# Designing a nanobody against a MoaD/ThiS family protein

The target was a MoaD/ThiS family protein from Chloroflexota, or possibly one domain of it.

Target sequence: MPITVRLSDLLQTVAGIRGPLSITGHTPAECLQNLTAQYPRLRSWLYDEKGHLKPQIWLLVNGERIYATEMQRPLGEGDELFVIVAVLGG

Starting nanobody: EVQLVESGGGLVQTGGSLRLSCTASGSILNFPEMGWYRQVPGTQYELVAGISRRGRIYYEDSVKGRFTISRDNAKNTLYLQMNSLKPEDTGMYYCAGLDIGLRTISWGQGTQVTVSS

This is the structural model for those sequences.
Amino acid sequence: MPITVRLSDLLQTVAGIRGPLSITGHTPAECLQNLTAQYPRLRSWLYDEKGHLKPQIWLLVNGERIYATEMQRPLGEGDELFVIVAVLGG
Amino acid sequence: EVQLVESGGGLVQTGGSLRLSCTASGSILNFPEMGWYRQVPGTQYELVAGISRRGRIYYEDSVKGRFTISRDNAKNTLYLQMNSLKPEDTGMYYCAGLDIGLRTISWGQGTQVTVSS
Repeated sequence: MPITVRLSDLLQTVAGIRGPLSITGHTPAECLQNLTAQYPRLRSWLYDEKGHLKPQIWLLVNGERIYATEMQRPLGEGDELFVIVAVLGG
Repeated sequence: EVQLVESGGGLVQTGGSLRLSCTASGSILNFPEMGWYRQVPGTQYELVAGISRRGRIYYEDSVKGRFTISRDNAKNTLYLQMNSLKPEDTGMYYCAGLDIGLRTISWGQGTQVTVSS
């Protein structure tokens, strides 16, 4: 099931792309695994050394934030995943 | 750019209470998703609680039943009521908000919470 994945500006630069991506996945967790498999430079930005999503990463499904306990929720056709990095400013 | 400013931190004994405030320089309605983070310096940030503009709420397991997140859109303020405080709650507490128009997340400068034994 292809899912539209959008990245914040920093993550687009890291991945070397612009605009939305079509990523196969049935859950947010699967979409992120497939995303980082296709764009390996994203892995260290999204995951810590233990393989957990970094707390500075916000995930939105259709504009609603999801949390670590929701990474296995089912996604459907037409769903959109937005991946945003929070950068702590000065 | 909208700034977020935290206040209400301090020194409190175990079992005590504090209420943190996070005031936005503009309309808090521009932040569909907000939350509180905490950090002991040199460690990873921990998400404490999150709240949406429509009132959907998330709590980290270690704070459930003790902390209450809320937002007052008329006052442009996000709150964290912290009850039954423990020494492990000690840290710098940060307010964060997603500005959907800018597609960025804003952080405040933090307010220190110290819980003594």

The site spanned strand residues W58, L60, F82 and I84 of the target, a loop carrying E64, R65 and Y67, and the tail around L88. Numbering is sequential along each chain, without an antibody scheme.

All structures and binding effects here were computed; none were measured. Each mutant was built from and compared with the reference, the best design up to that point. Mutations always refer to the binder.

## 1. E33Q, G50L, I100A

With E33Q, G50L and I100A, predicted affinity fell sharply. Binder E33, in CDR1, had rested against target W58 and R65 and hydrogen-bonded to the R65 backbone. Binder G50 and I100 had only grazed target Y67 and L60, respectively. Leucine adds bulk where glycine has none, so crowding was possible, but the mutant could not be placed reliably. The starting design remained the reference.

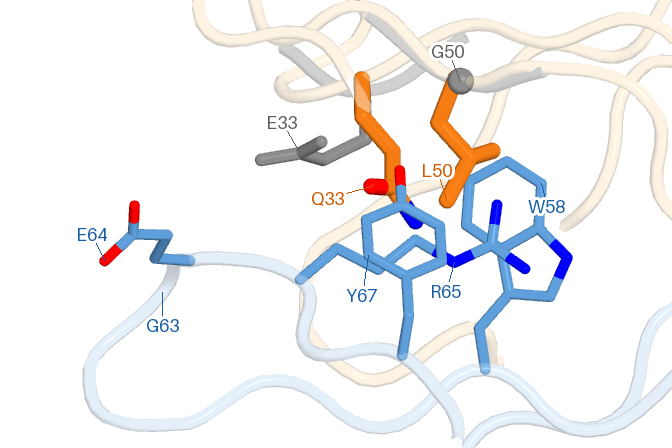
E33Q and G50L overlaid on the earlier pose near target W58, R65 and Y67, with old side chains gray, new ones orange and target residues blue. Here and below, any dashes link polar atoms that lie close in one sampled model; the text counts only contacts that most of the models share.

## 2. M34F, I51A, R56V, Y58S

Scoring M34F, I51A, R56V and Y58S suggested much poorer binding. In CDR2, binder R56 had formed salt bridges with target E64 and E70, while binder Y58 lay against target Y67. Binder M34 and I51 were marginal to the interface. No dependable pose emerged, but losing both the positive charge and the ring was a plausible cause. The mutations were discarded.

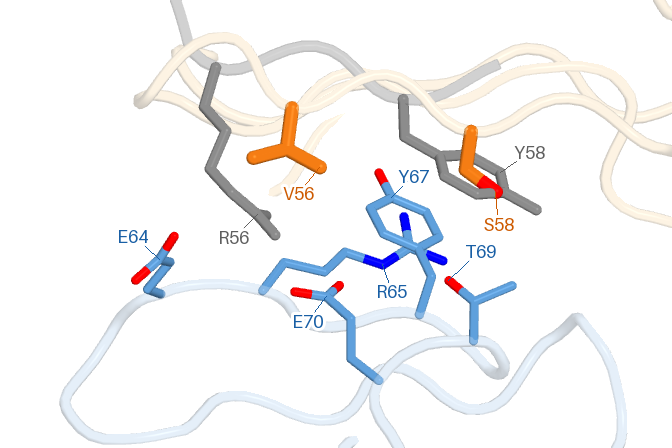
R56V and Y58S beside target E64, Y67 and E70.

## 3. E33D, Y58A, R103L, I105S

As a result of E33D, Y58A, R103L and I105S, much of the predicted affinity was lost. In CDR3, binder I105 had nestled against target W58, I84 and A86, and binder R103 against target F82. Small, polar serine seemed ill suited to that greasy surface. However, binder positions 33 and 58 were shortened too, and the pose was uncertain. The reference stood.

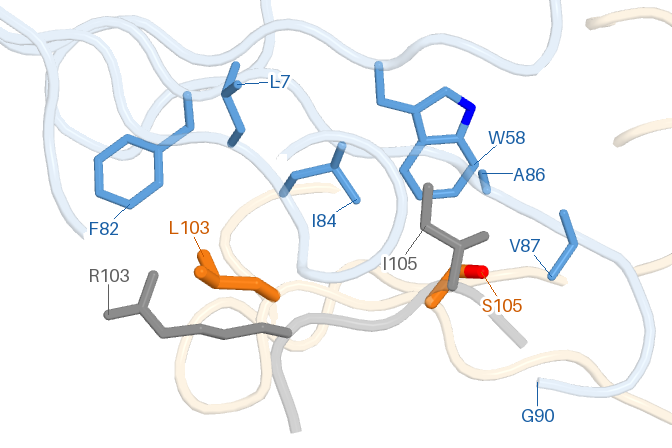
I105S and R103L near target W58, F82, I84 and A86.

## 4. M34I, Y58N, L98V

The M34I, Y58N, L98V mutant lost substantial affinity in the prediction. Binder L98, in CDR3, had covered target W58, L60 and I84. Valine is hydrophobic but shorter, and asparagine offers target Y67 no ring. Either might have mattered, though no trustworthy pose was available to check. Nothing was kept.

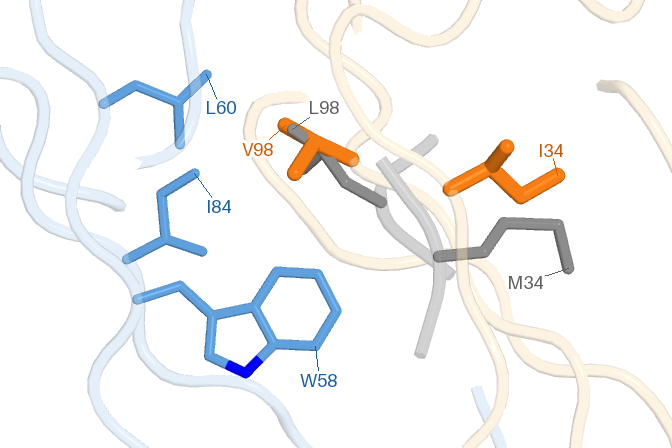
L98V and M34I near target W58, L60 and I84.

## 5. E33S, Y58F, A96G, R103N

In simulations, the E33S, Y58F, A96G, R103N mutant bound far less favorably than the reference. Phenylalanine preserved the ring facing target Y67, but the other mutations shortened binder side chains near target R65, W58 and F82. Reduced coverage was one possible reading of an unresolved complex. The mutant was set aside.

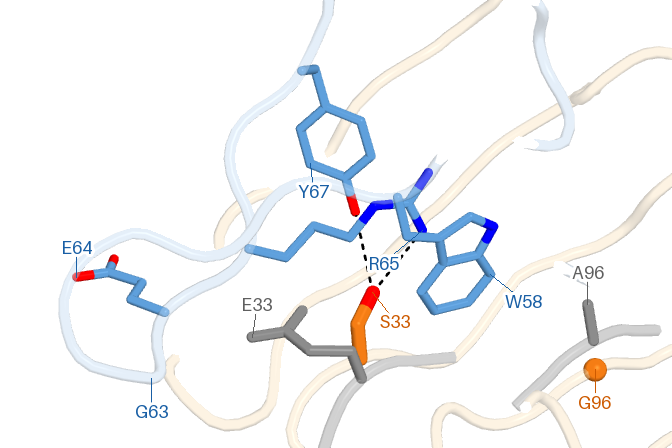
E33S and A96G near target W58, R65 and Y67.

## 6. E33D, Y58A, G101P

Together, E33D, Y58A and G101P appeared strongly detrimental to predicted binding. Aspartate retained the charge beside target R65 with less reach, and alanine removed the ring beside target Y67. Binder G101 had made no lasting contact, although proline could have constrained CDR3. The model found no convincing arrangement, and the reference was unchanged.

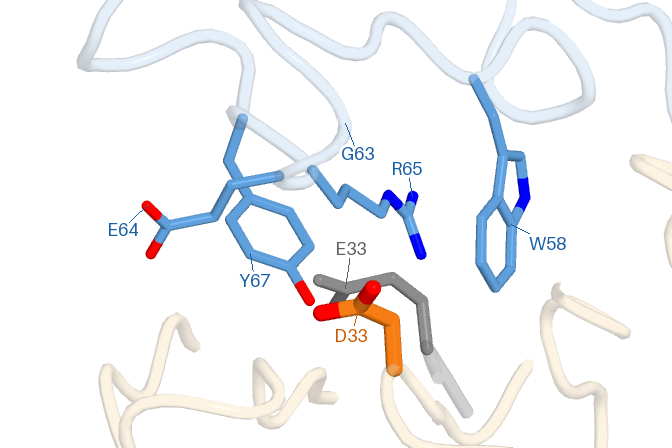
E33D near target W58, R65 and Y67.

## 7. R56E, Y58H, I105L

With R56E, Y58H and I105L, computed affinity dropped steeply. R56E put a negative charge where arginine had paired with target E64 and E70, making repulsion a likely contributor. Histidine kept a ring at binder position 58, and leucine altered the branching beside target W58. Their individual effects were unknown, as was the pose. None was retained.

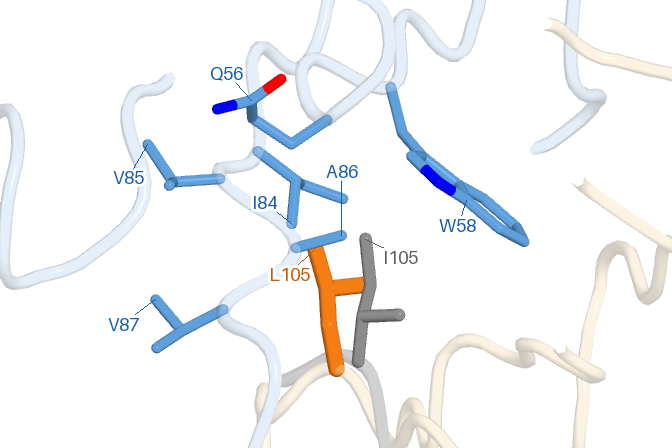
I105L near target W58, I84 and A86.

## 8. R56Y, A96V, L98F, R103T

Scoring R56Y, A96V, L98F and R103T pointed to far weaker binding. Tyrosine could not reproduce the salt bridges to target E64 and E70. Binder positions 96 and 98 both grew near target W58, possibly crowding it, while position 103 shrank beside target F82. The placement was too uncertain to separate these explanations, and the reference stayed.

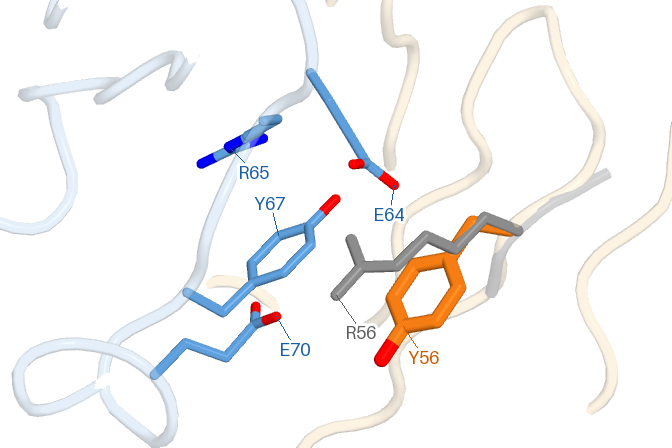
R56Y overlaid on the earlier pose near target E64, R65 and E70.

## 9. P32L, E33Q, Y58H, I105V

As a result of P32L, E33Q, Y58H and I105V, a great deal of predicted affinity was gained. Binder L32 reached target G63, where proline had made no regular contact. Binder Q33 stayed against target R65, but gave up the backbone bond and the contact with target W58, and hydrogen-bonded to target Y67. Binder H58 still lay against Y67, while the smaller V105 held target W58 but no longer I84 or A86.

The framework contacts shifted too. Binder Y45 settled against target P55 and Q56 and hydrogen-bonded to target W58. Binder Y37 lost its bonds to W58 and the P55 backbone, and binder L98 left W58. This suggested a slight reseating of the nanobody, which no single mutation could be credited with. E33Q and Y58H had each appeared in much poorer mutants, so their companions evidently mattered. This mutant became the reference.

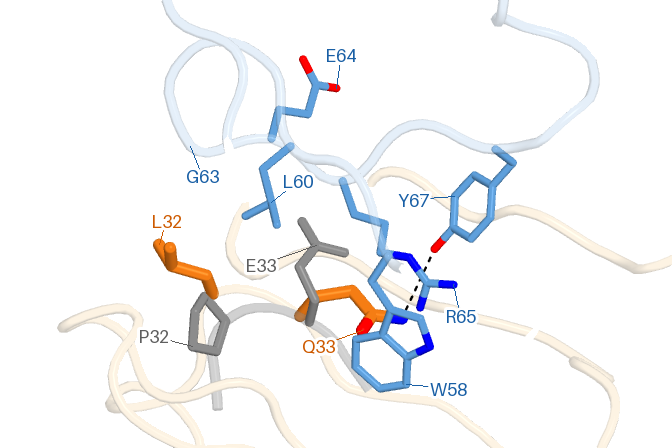
E33Q and P32L near target G63, R65 and Y67.

## 10. L32A, H58A, L102P

The L32A, H58A, L102P mutant lost much of its modelled affinity. The alanines trimmed side chains that had touched target G63 and Y67, and proline may have distorted CDR3 at a position without stable target contact. The complex was poorly defined, though the result fitted a preference for a ring at binder position 58. The reference was retained.

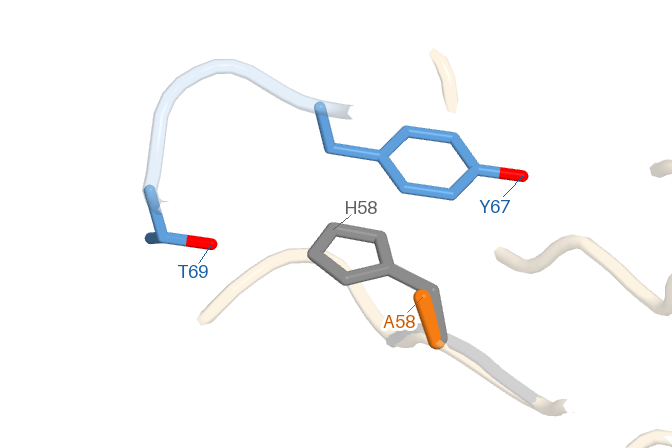
H58A overlaid on the earlier pose beside target Y67 and T69.

## 11. L32D, G50A, L98I, L102I

In simulations, the L32D, G50A, L98I, L102I mutant bound much less favorably than the reference. Binder D32 only brushed target G63, A50 remained marginal and I102 stayed off the target. Binder I98 kept target L60 and I84 and added W58. However, the unmutated binder R56 lost its salt bridge to target E70 and its bond to the R65 backbone. Those polar losses may have outweighed the extra packing. The mutant was dropped.

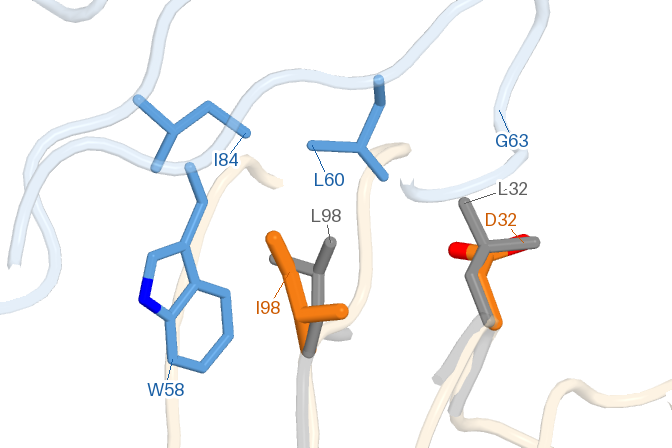
L98I and L32D near target W58, L60, G63 and I84.

## 12. G50P, H58G, L98Y, L102E

The combination of G50P, H58G, L98Y and L102E appeared highly detrimental to computed binding. Binder P50 pressed against target R65 and Y67, but G58 hardly reached Y67, and binder Q33 lost its hydrogen bond to it. Binder Y98 exchanged target L60 for F82, while E102 stayed clear. New contacts from binder L32 and A96 apparently did not compensate, perhaps because the hold on target Y67 was disturbed. The reference stood.

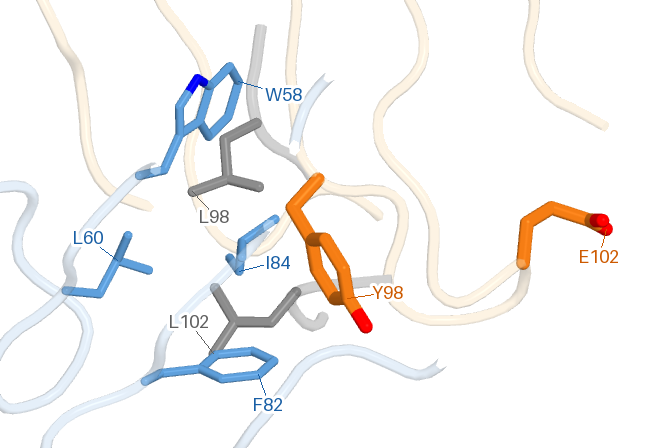
L98Y and L102E near target L60, F82 and I84.

## 13. D99S, I100R, R103Y

With D99S, I100R and R103Y, predicted affinity rose. None of these CDR3 positions had a persistent target contact in the reference. Afterward, binder Y103 lay against target L60 and F82, a hydrophobic patch well suited to an aromatic ring, while binder L32 slipped from target G63. The tyrosine was the likeliest contributor, although S99 and R100 could have acted indirectly. All three mutations entered the new reference.

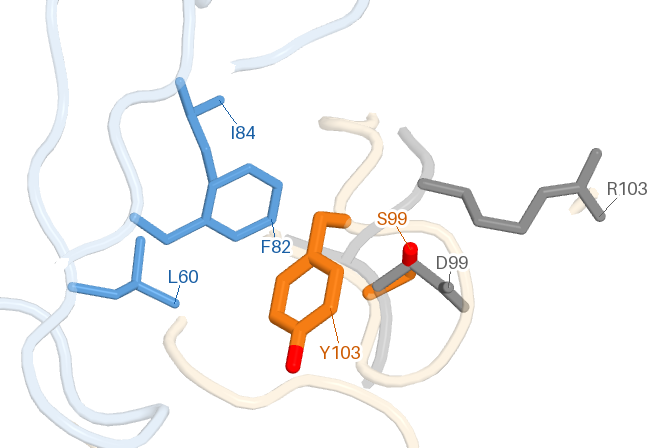
R103Y and D99S near target L60, F82 and I84.

## 14. L32P, H58A, Y103R, V105S

Scoring L32P, H58A, Y103R and V105S suggested considerably poorer binding. Binder positions 32 and 103 reverted to their starting residues, and the rings facing target Y67 and F82 disappeared. Serine replaced a valine that had been touching target W58 and A86. Lost hydrophobic coverage was a reasonable inference, but no pose was secure. The mutations were rejected.

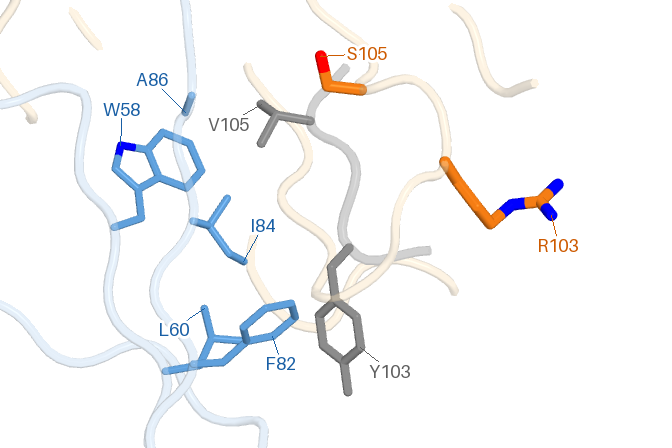
V105S and Y103R overlaid on the earlier pose near target W58, L60, F82 and A86.

## 15. S52R, R54S, Y103L, V105A

As a result of S52R, R54S, Y103L and V105A, predicted affinity was greatly reduced. The two CDR2 positions had not been steadily engaged. The CDR3 mutations kept nonpolar character but offered less surface to target L60, F82 and W58. Size may therefore have mattered as well as hydrophobicity, though the pose was unreliable. The reference did not change.

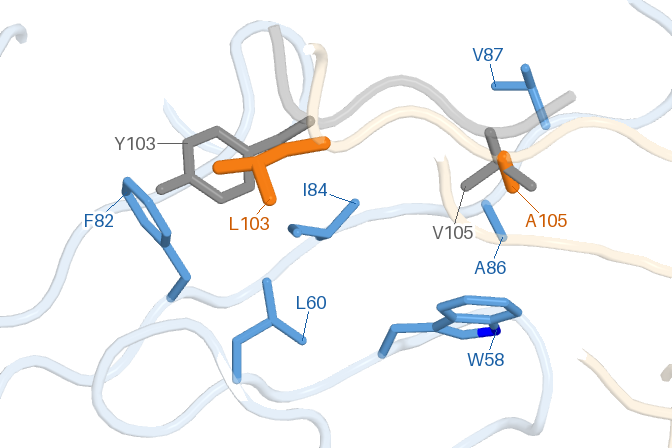
Y103L and V105A near target W58, L60, F82 and A86.

## 16. Q33W, R54N, Y103T

The Q33W, R54N, Y103T mutant lost a large share of its predicted affinity. Binder W33 kept the contacts with target R65 and Y67 and added W58, while N54 skimmed target E64. Binder T103 touched target F82 but not L60. Around target W58, binder Y37 and L98 gained contacts as Y45 and W107 lost theirs. Either this rearrangement or the smaller side chain at 103 could have been costly. The mutant was not adopted.

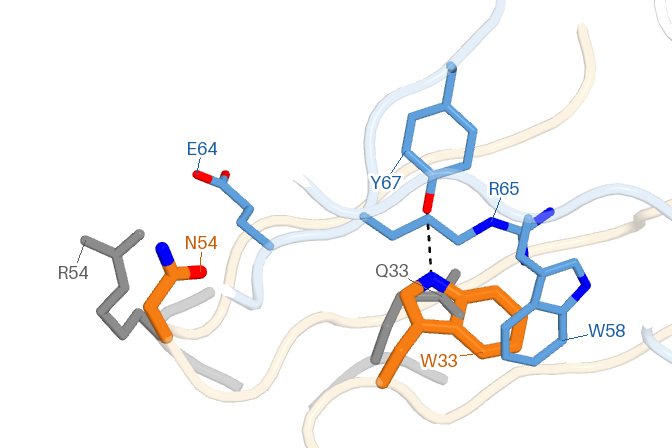
Q33W and R54N near target W58, E64, R65 and Y67.

## What the predictions favor

Mutant 13 was the best overall, with a confidently modelled interface and far better predicted binding than the start. It carried P32L, E33Q, Y58H, D99S, I100R, R103Y and I105V.

Final sequence: EVQLVESGGGLVQTGGSLRLSCTASGSILNFLQMGWYRQVPGTQYELVAGISRRGRIHYEDSVKGRFTISRDNAKNTLYLQMNSLKPEDTGMYYCAGLSRGLYTVSWGQGTQVTVSS

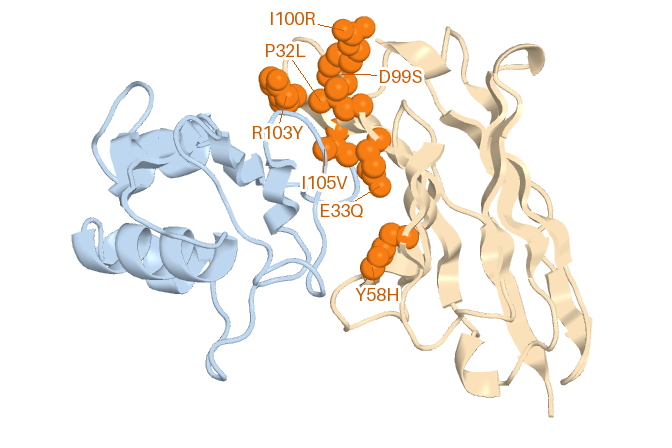
The final complex, with the target pale blue, the binder pale orange and side chains that differ from the start as orange spheres.

Because mutations always came in groups, preferences at single positions remain inferences. At the target's loop, the predictions favored a positive binder R56 between target E64 and E70, a ring such as histidine at binder position 58 against target Y67, and a hydrogen-bonding Q33 beside target R65 and Y67.

On the strands, they favored hydrophobic cover: binder L98 on target L60, an aromatic Y103 across L60 and F82, and a compact, branched V105 on W58 and A86. The unmutated framework completed the interface, with binder Y37 bonded to target R65 and binder Y45, Y94 and W107 gathered around target L88.

The predictions argued against removing the positive charge at binder position 56, stripping the ring from 58, replacing L98, or putting small side chains at 103 and 105. Added contacts did not ensure better predicted binding when existing hydrogen bonds and salt bridges were lost alongside them.